A minibinder against ribosomal protein uS9

The surface covered by the binder was a largely helical face of eukaryotic uS9, a protein of the small ribosomal subunit. It ran from a polar patch, through a stretch of mixed character, to a strip of hydrophobic side chains. All structures and outcomes here were computed, and none was measured in an assay.

The target sequence was: MPSKGPLQSVQVFGRKKTATAVAHCKRGNGLIKVNGRPLEMIEPRTLQYKLLEPVLLLGKERFAGVDIRVRVKGGGHVAQIYAIRQSISKALVAYYQKYICEFMACLVHIVRPISKN

The starting binder, 73 residues long, was: MSSKIRKKINKNINIFREQIKIIRSEPSKKVRREQKRNVERNMRKFIKLLEKLGGPEFVRQVRRLQRELRKIP

In silico complex, binder last:
Amino acid sequence: MPSKGPLQSVQVFGRKKTATAVAHCKRGNGLIKVNGRPLEMIEPRTLQYKLLEPVLLLGKERFAGVDIRVRVKGGGHVAQIYAIRQSISKALVAYYQKYICEFMACLVHIVRPISKN
Amino acid sequence: MSSKIRKKINKNINIFREQIKIIRSEPSKKVRREQKRNVERNMRKFIKLLEKLGGPEFVRQVRRLQRELRKIP
Repeated sequence: MPSKGPLQSVQVFGRKKTATAVAHCKRGNGLIKVNGRPLEMIEPRTLQYKLLEPVLLLGKERFAGVDIRVRVKGGGHVAQIYAIRQSISKALVAYYQKYICEFMACLVHIVRPISKN
Repeated sequence: MSSKIRKKINKNINIFREQIKIIRSEPSKKVRREQKRNVERNMRKFIKLLEKLGGPEFVRQVRRLQRELRKIP
């Protein structure tokens, strides 16, 4: 059912040559899909290993809390993988920037009434 | 400063650490520069707030992360 209160969700895009990837990142359970298919189905596997796996491994704790759905169009397989990689990287940074910005807004309330020294 | 606020500050500092890791692994120099700029802007805002709260240990931690971010080519 629809969520109550603030949902942290972001939409970002990545591009390489004529390839464009749009990533939607929301709070979730670590789901990552590209064009409706699991990320592991992306070809060629060599590029998946070199470009996508390092990002996924570095962000593993953060992926456990989000769902990322990517739609990619245009370009060839290589360009699409670069665009997907870029969109996922941007989505993770942006999603957690939103969390930080909400916390900073709360802090402004706490600091403002006490002191300006 | 309350224990609950300190825990949230530590969580935000850890998020900055994770963002640095993600940016470091980004192969596109153009994207690295864009994301570095965005993250550094928020670090500066966070440091200003932490200075007002009187948390010098937290300010030192974020400034260290700021230096790490700047080292990314």

The binder laid two helices along this face. The loop between them sat near the target's R85 and S89, their middles covered its V93 through I100, and their far ends met its F103 through V111. At each step, a script made substitutions in the template, meaning the best binder so far, and the variant was compared with that template.

The first step was K21H/P27E/K52F. In helix 1, K21 had grazed the target's L58; in the loop, P27 had rested on its R85; and in helix 2, K52 had lain against its V111. The combination was predicted to be harmful, and the template stayed. The variant could not be placed reliably on the target, so there were no new contacts to interpret and no single substitution to blame.

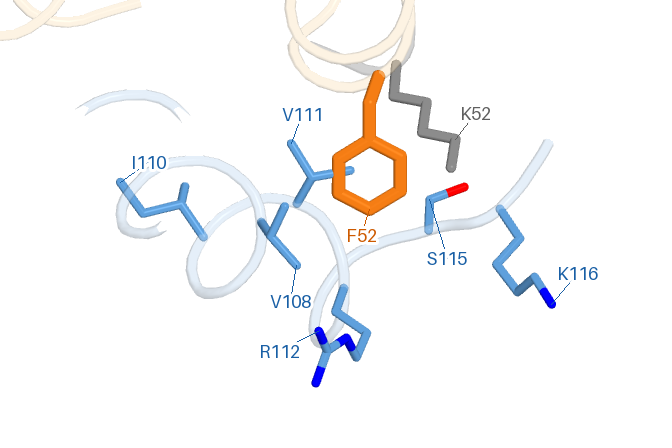
K52F, overlaid on the earlier design's pose near target I110, V111 and R112, with the old side chain gray, the new one orange and target residues blue. Each close-up shows one of several predicted models, with close polar atoms joined by dashes; the description keeps to bonds found in a majority of the models.

Next came N38G, in helix 2, where the asparagine had only brushed the target's Q97. This was computed to be highly favorable, and the variant became the template. Glycine also made little contact with Q97, while the binder's E26 gained a hydrogen bond to the target's Q86. Removing the side chain may have let the helix settle better, but the contacts did not explain so large a gain.

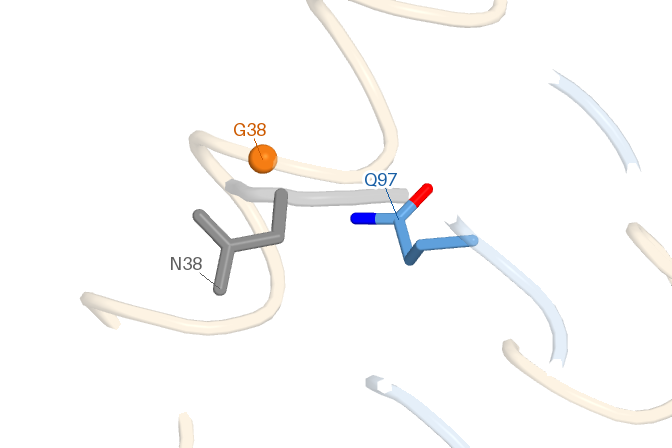
N38G beside target Q97.

Step three, I5V/K8L/F16I, altered helix 1 residues that had touched the target's I110, F103 and I100, respectively. It was predicted to be harmless but no improvement, and was not kept. V5 scarcely reached the target, while L8 and I16 retained the old partners. Nonpolar replacements apparently served well enough along this hydrophobic stretch.

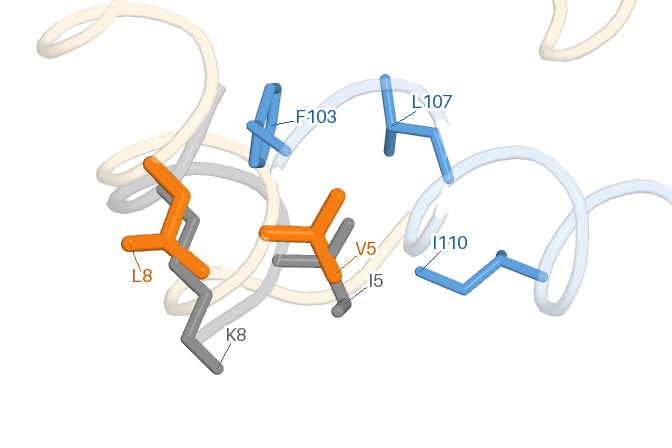
I5V and K8L near target F103, L107 and I110.

Q19Y replaced a helix 1 glutamine that had been hydrogen-bonded to the backbone of the target's V93. The substitution was computed to be strongly unfavorable and was dropped. Tyrosine made hydrogen bonds to the target's backbone at V93, Y96 and Q97, and pressed against those residues and I100. However, the binder's I22 lost the target's S89 and L92. The bulky ring probably displaced its neighbors, so a well-connected residue need not mean a better interface.

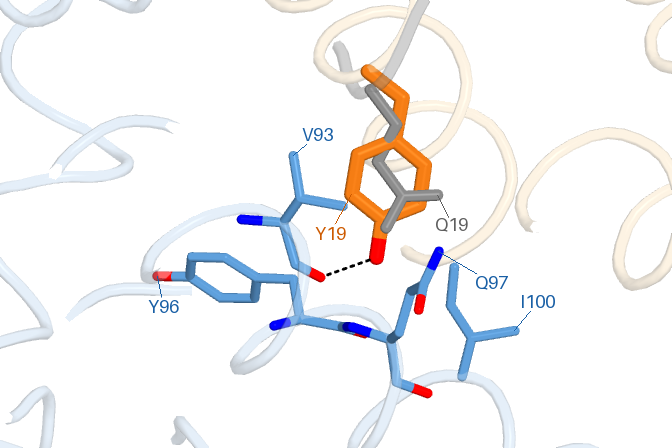
Q19Y among target V93, Y96, Q97 and I100.

In step five, F46H changed a helix 2 phenylalanine that had nestled against the target's F103, M104 and L107. The prediction was that this was harmful, and the template stood. Histidine kept only M104, and the binder's E26 lost its bond to the target's Q86. A polar ring was presumably a poor match for such greasy surroundings.

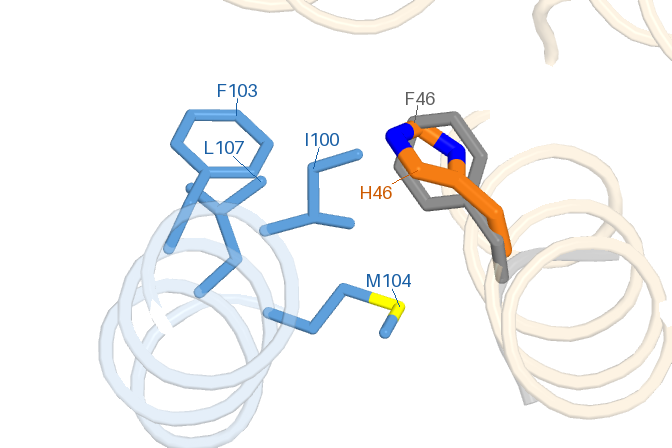
F46H near target I100, F103, M104 and L107.

I15A/E26A/L49V shortened side chains in both helices and the loop. On the target, I15 had contacted R62, Y96, Y99 and I100, E26 had bonded to Q86, and L49 had covered M104, L107 and V108. Together they were predicted to be very harmful and were discarded. A15 retained only Y96 and I100, A26 lost the hydrogen bond, and V49 reached only L107. Thinner packing and the missing bond were likely causes, though their shares could not be separated.

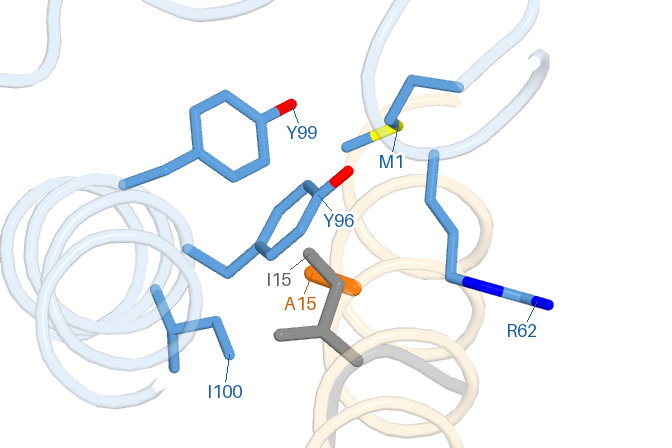
I15A beside target R62, Y96, Y99 and I100.

Step seven was K11E/K21R/F46M. In helix 1, K11 had been hydrogen-bonded to the target's Y99 and K21 had skimmed its L58, while F46 had sat against its F103, M104 and L107. The set was computed to be favorable, and it became the new template. E11 kept the bond to Y99 and added a salt bridge with the target's R62. R21 lay along the target's L57 and bonded to its backbone. M46 gave up L107 but, unlike histidine, stayed nonpolar and held both F103 and M104. An acid in place of a base near R62 made electrostatic sense, but no substitution could be credited alone.

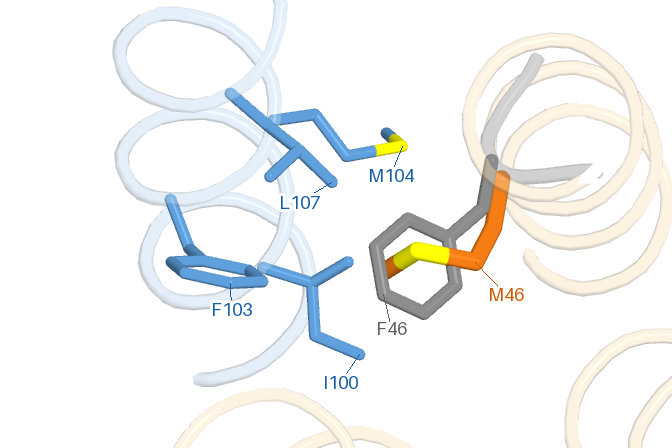
F46M near target I100, F103, M104 and L107.

I5L exchanged the isoleucine near the start of helix 1, which had touched the target's I110. The computed effect was neutral, so the template remained. Leucine kept I110 and also reached the target's F103, suggesting that this outlying position cared little about the exact hydrophobic shape.

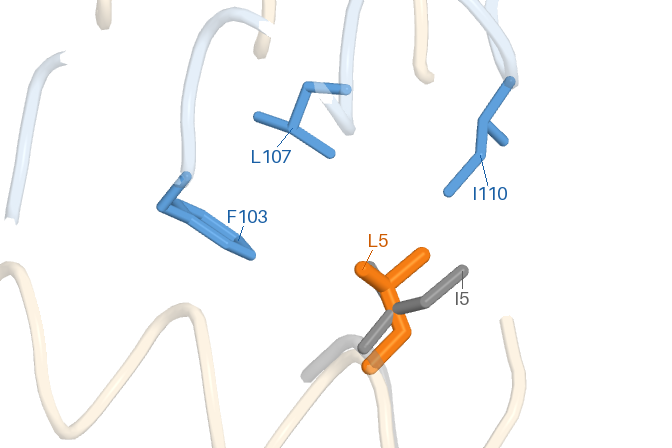
I5L near target F103, L107 and I110.

Farther along that helix, I22L replaced a residue in contact with the target's L58, S89 and V93. It was predicted to be harmless, with no gain to carry forward. Leucine held V93 but traded the others for the target's P54 and L57, apparently one mostly nonpolar resting place for another.

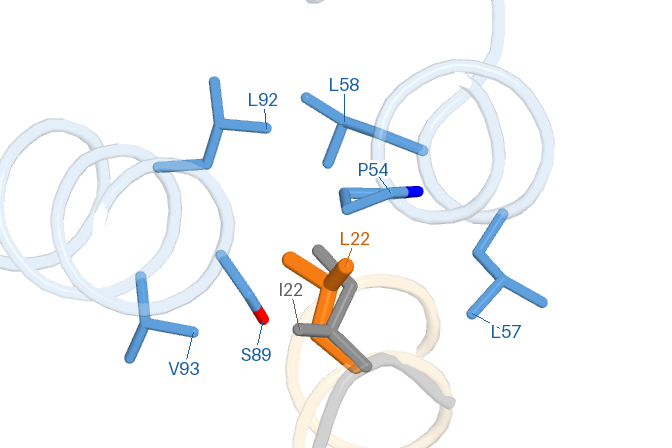
I22L among target P54, L57, L58, S89 and V93.

Step ten combined these: N12A/I22L/N42Q. N12 had lain against the target's F103, I22 against its L58, S89 and V93, and N42, in helix 2, against its M104. This variant was computed to be unfavorable and was set aside. A12 still touched F103, L22 met the target's P54, L58 and V93, and Q42 extended to its Q97 and I100, bonding to the Q97 backbone. Those contacts offered no clear explanation, though I22L alone had been tolerated.

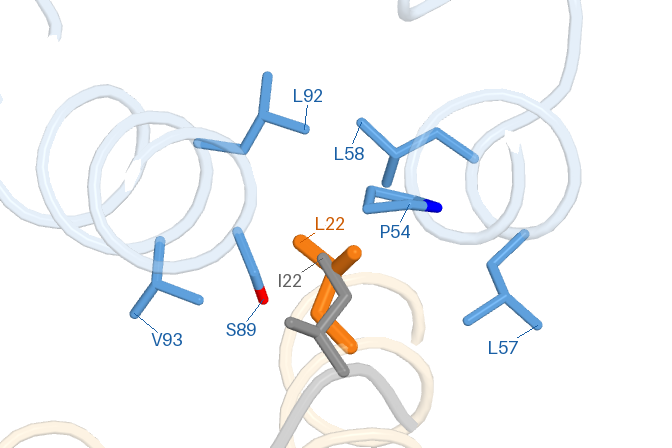
I22L with target P54, L58, S89, L92 and V93.

Then came N14V/E26R/M46F. N14, in helix 1, had been at the fringe of the target's R62, E26 had bonded to its Q86, and M46 had contacted its F103 and M104. The result was predicted to be severely harmful, and the template was retained. No trustworthy binding arrangement emerged. Phenylalanine had served at position 46 before, so one suspect was the charge reversal near the target's basic R85 and K90, but it was not tested alone.

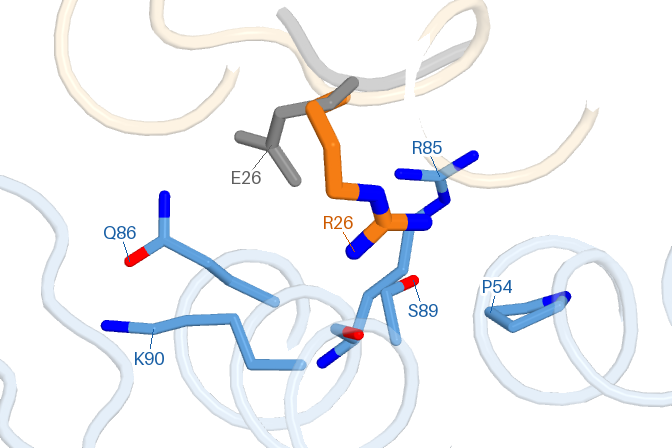
E26R, overlaid on the earlier design's pose near target R85, Q86, S89 and K90.

Step twelve was Q19L/I22L/N42Q. Q19 had touched the target's V93 and bonded to its backbone, I22 had met its L58, S89 and V93, and N42 had rested on its M104. The trio was predicted to be harmless but no better, and was not adopted. L19 gave up the hydrogen bond and lay against the target's V93 and Y96, L22 again reached its P54, and Q42 kept M104. Size therefore seemed to matter more than hydrogen bonding at position 19. The shared I22L/N42Q also cast suspicion on N12A in step ten, although Q19L might have compensated here.

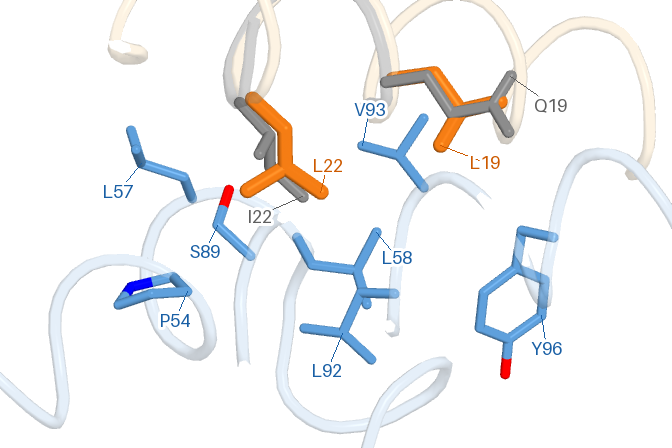
Q19L and I22L near target P54, L57, L58, V93 and Y96.

P27E, on its own, replaced the loop proline, which in this template had only slight contact with the target's R85. It was computed to make no real difference and was not kept. E27 touched the target's Y82 and formed a salt bridge with R85, but the binder's S25 lost its hydrogen bond to that arginine. The exchange may have canceled out.

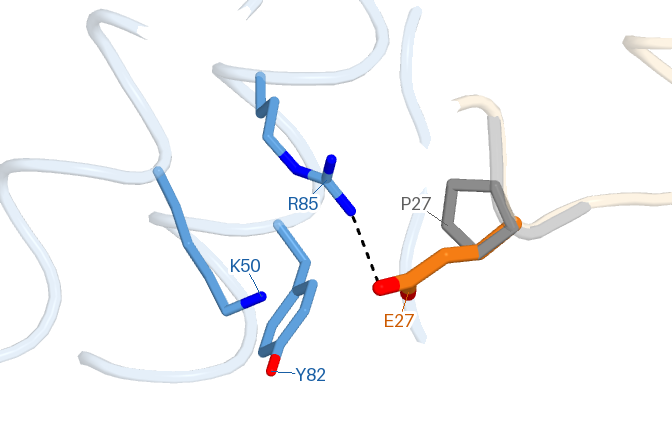
P27E near target K50, Y82 and R85.

S25D changed the serine at the end of helix 1 that had been hydrogen-bonded to the target's R85. The predicted effect was neutral, leaving the template in place. Aspartate formed a salt bridge with R85 and touched the target's L57, but also approached its E53. Repulsion between the acids plausibly offset the attraction.

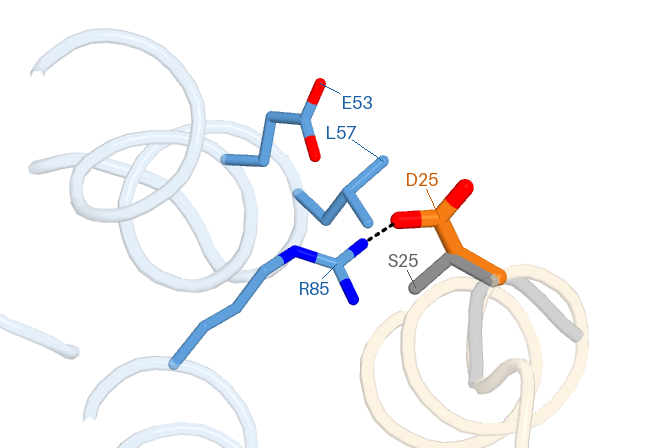
S25D with target E53, L57 and R85.

In helix 2, K52R replaced a lysine lying against the target's V111. This was predicted to be harmless, without benefit, and was left behind. Arginine made the same contact, probably because both residues offered a long aliphatic stem beneath a positive charge.

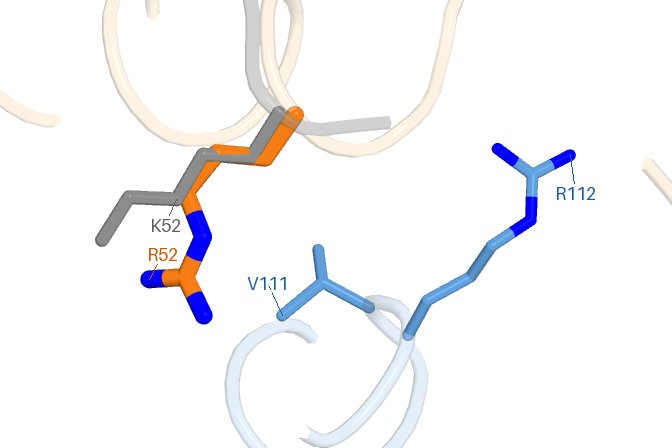
K52R beside target V111 and R112.

Step sixteen was I15H/Q35L/K45V. I15 had contacted the target's R62, Y96, Y99 and I100, while in helix 2, Q35 had touched its V93 and K45 its M104. The combination was computed to be highly unfavorable and was rejected. H15 lost R62, L35 added the target's K90, and V45 kept M104. The binder's E11 also lost its salt bridge, and its R21 lost the backbone bond. A polar ring at position 15 may have unsettled helix 1, though the other substitutions could have contributed.

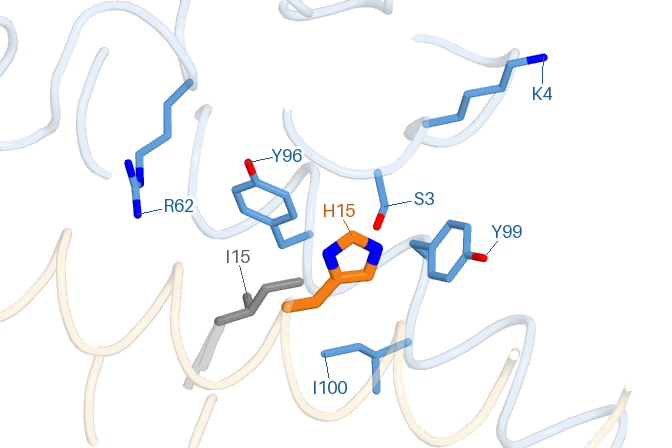
I15H beside target R62, Y96, Y99 and I100.

The best design overall was the template from step seven, carrying K11E/K21R/N38G/F46M. It was predicted to bind far better than the starting design, and its interface was modelled with confidence.

Its sequence was: MSSKIRKKINENINIFREQIRIIRSEPSKKVRREQKRGVERNMRKMIKLLEKLGGPEFVRQVRRLQRELRKIP

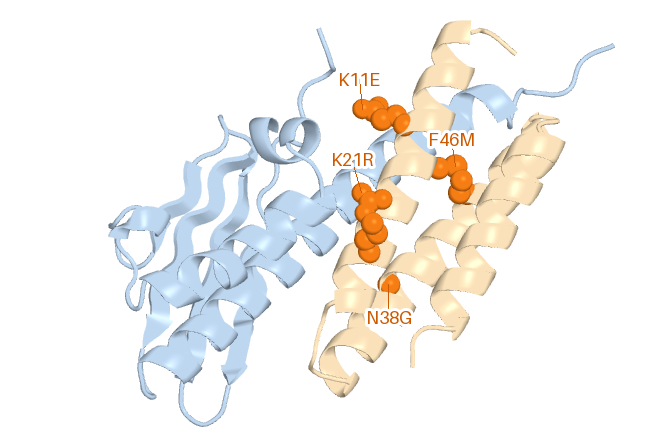
The whole final complex, with the target pale blue, the binder pale orange and side chains that differ from the start shown as orange spheres.

The predictions favored a hydrophobic center: binder I15 against the target's Y96, Y99 and I100, methionine or phenylalanine at 46 against its F103 and M104, and L49 against its M104, L107 and V108. Isoleucine or leucine served at binder positions 5 and 22. Near the target's Q97, glycine at 38 gave the clearest gain from a single substitution.

Around that center, the predictions favored polar partners: binder E11 and E18 for the target's R62, R21 for its L57 backbone, and E26 for its Q86. The support for these, as for I15 and L49, came from combined substitutions or modelled contacts. Extra acids aimed at the target's R85 brought no predicted gain. The predictions argued against a bulky ring at binder position 19 and a polar ring at 46 and, less certainly, against shrinking 15 or 49, placing histidine at 15, or removing the acid at 26.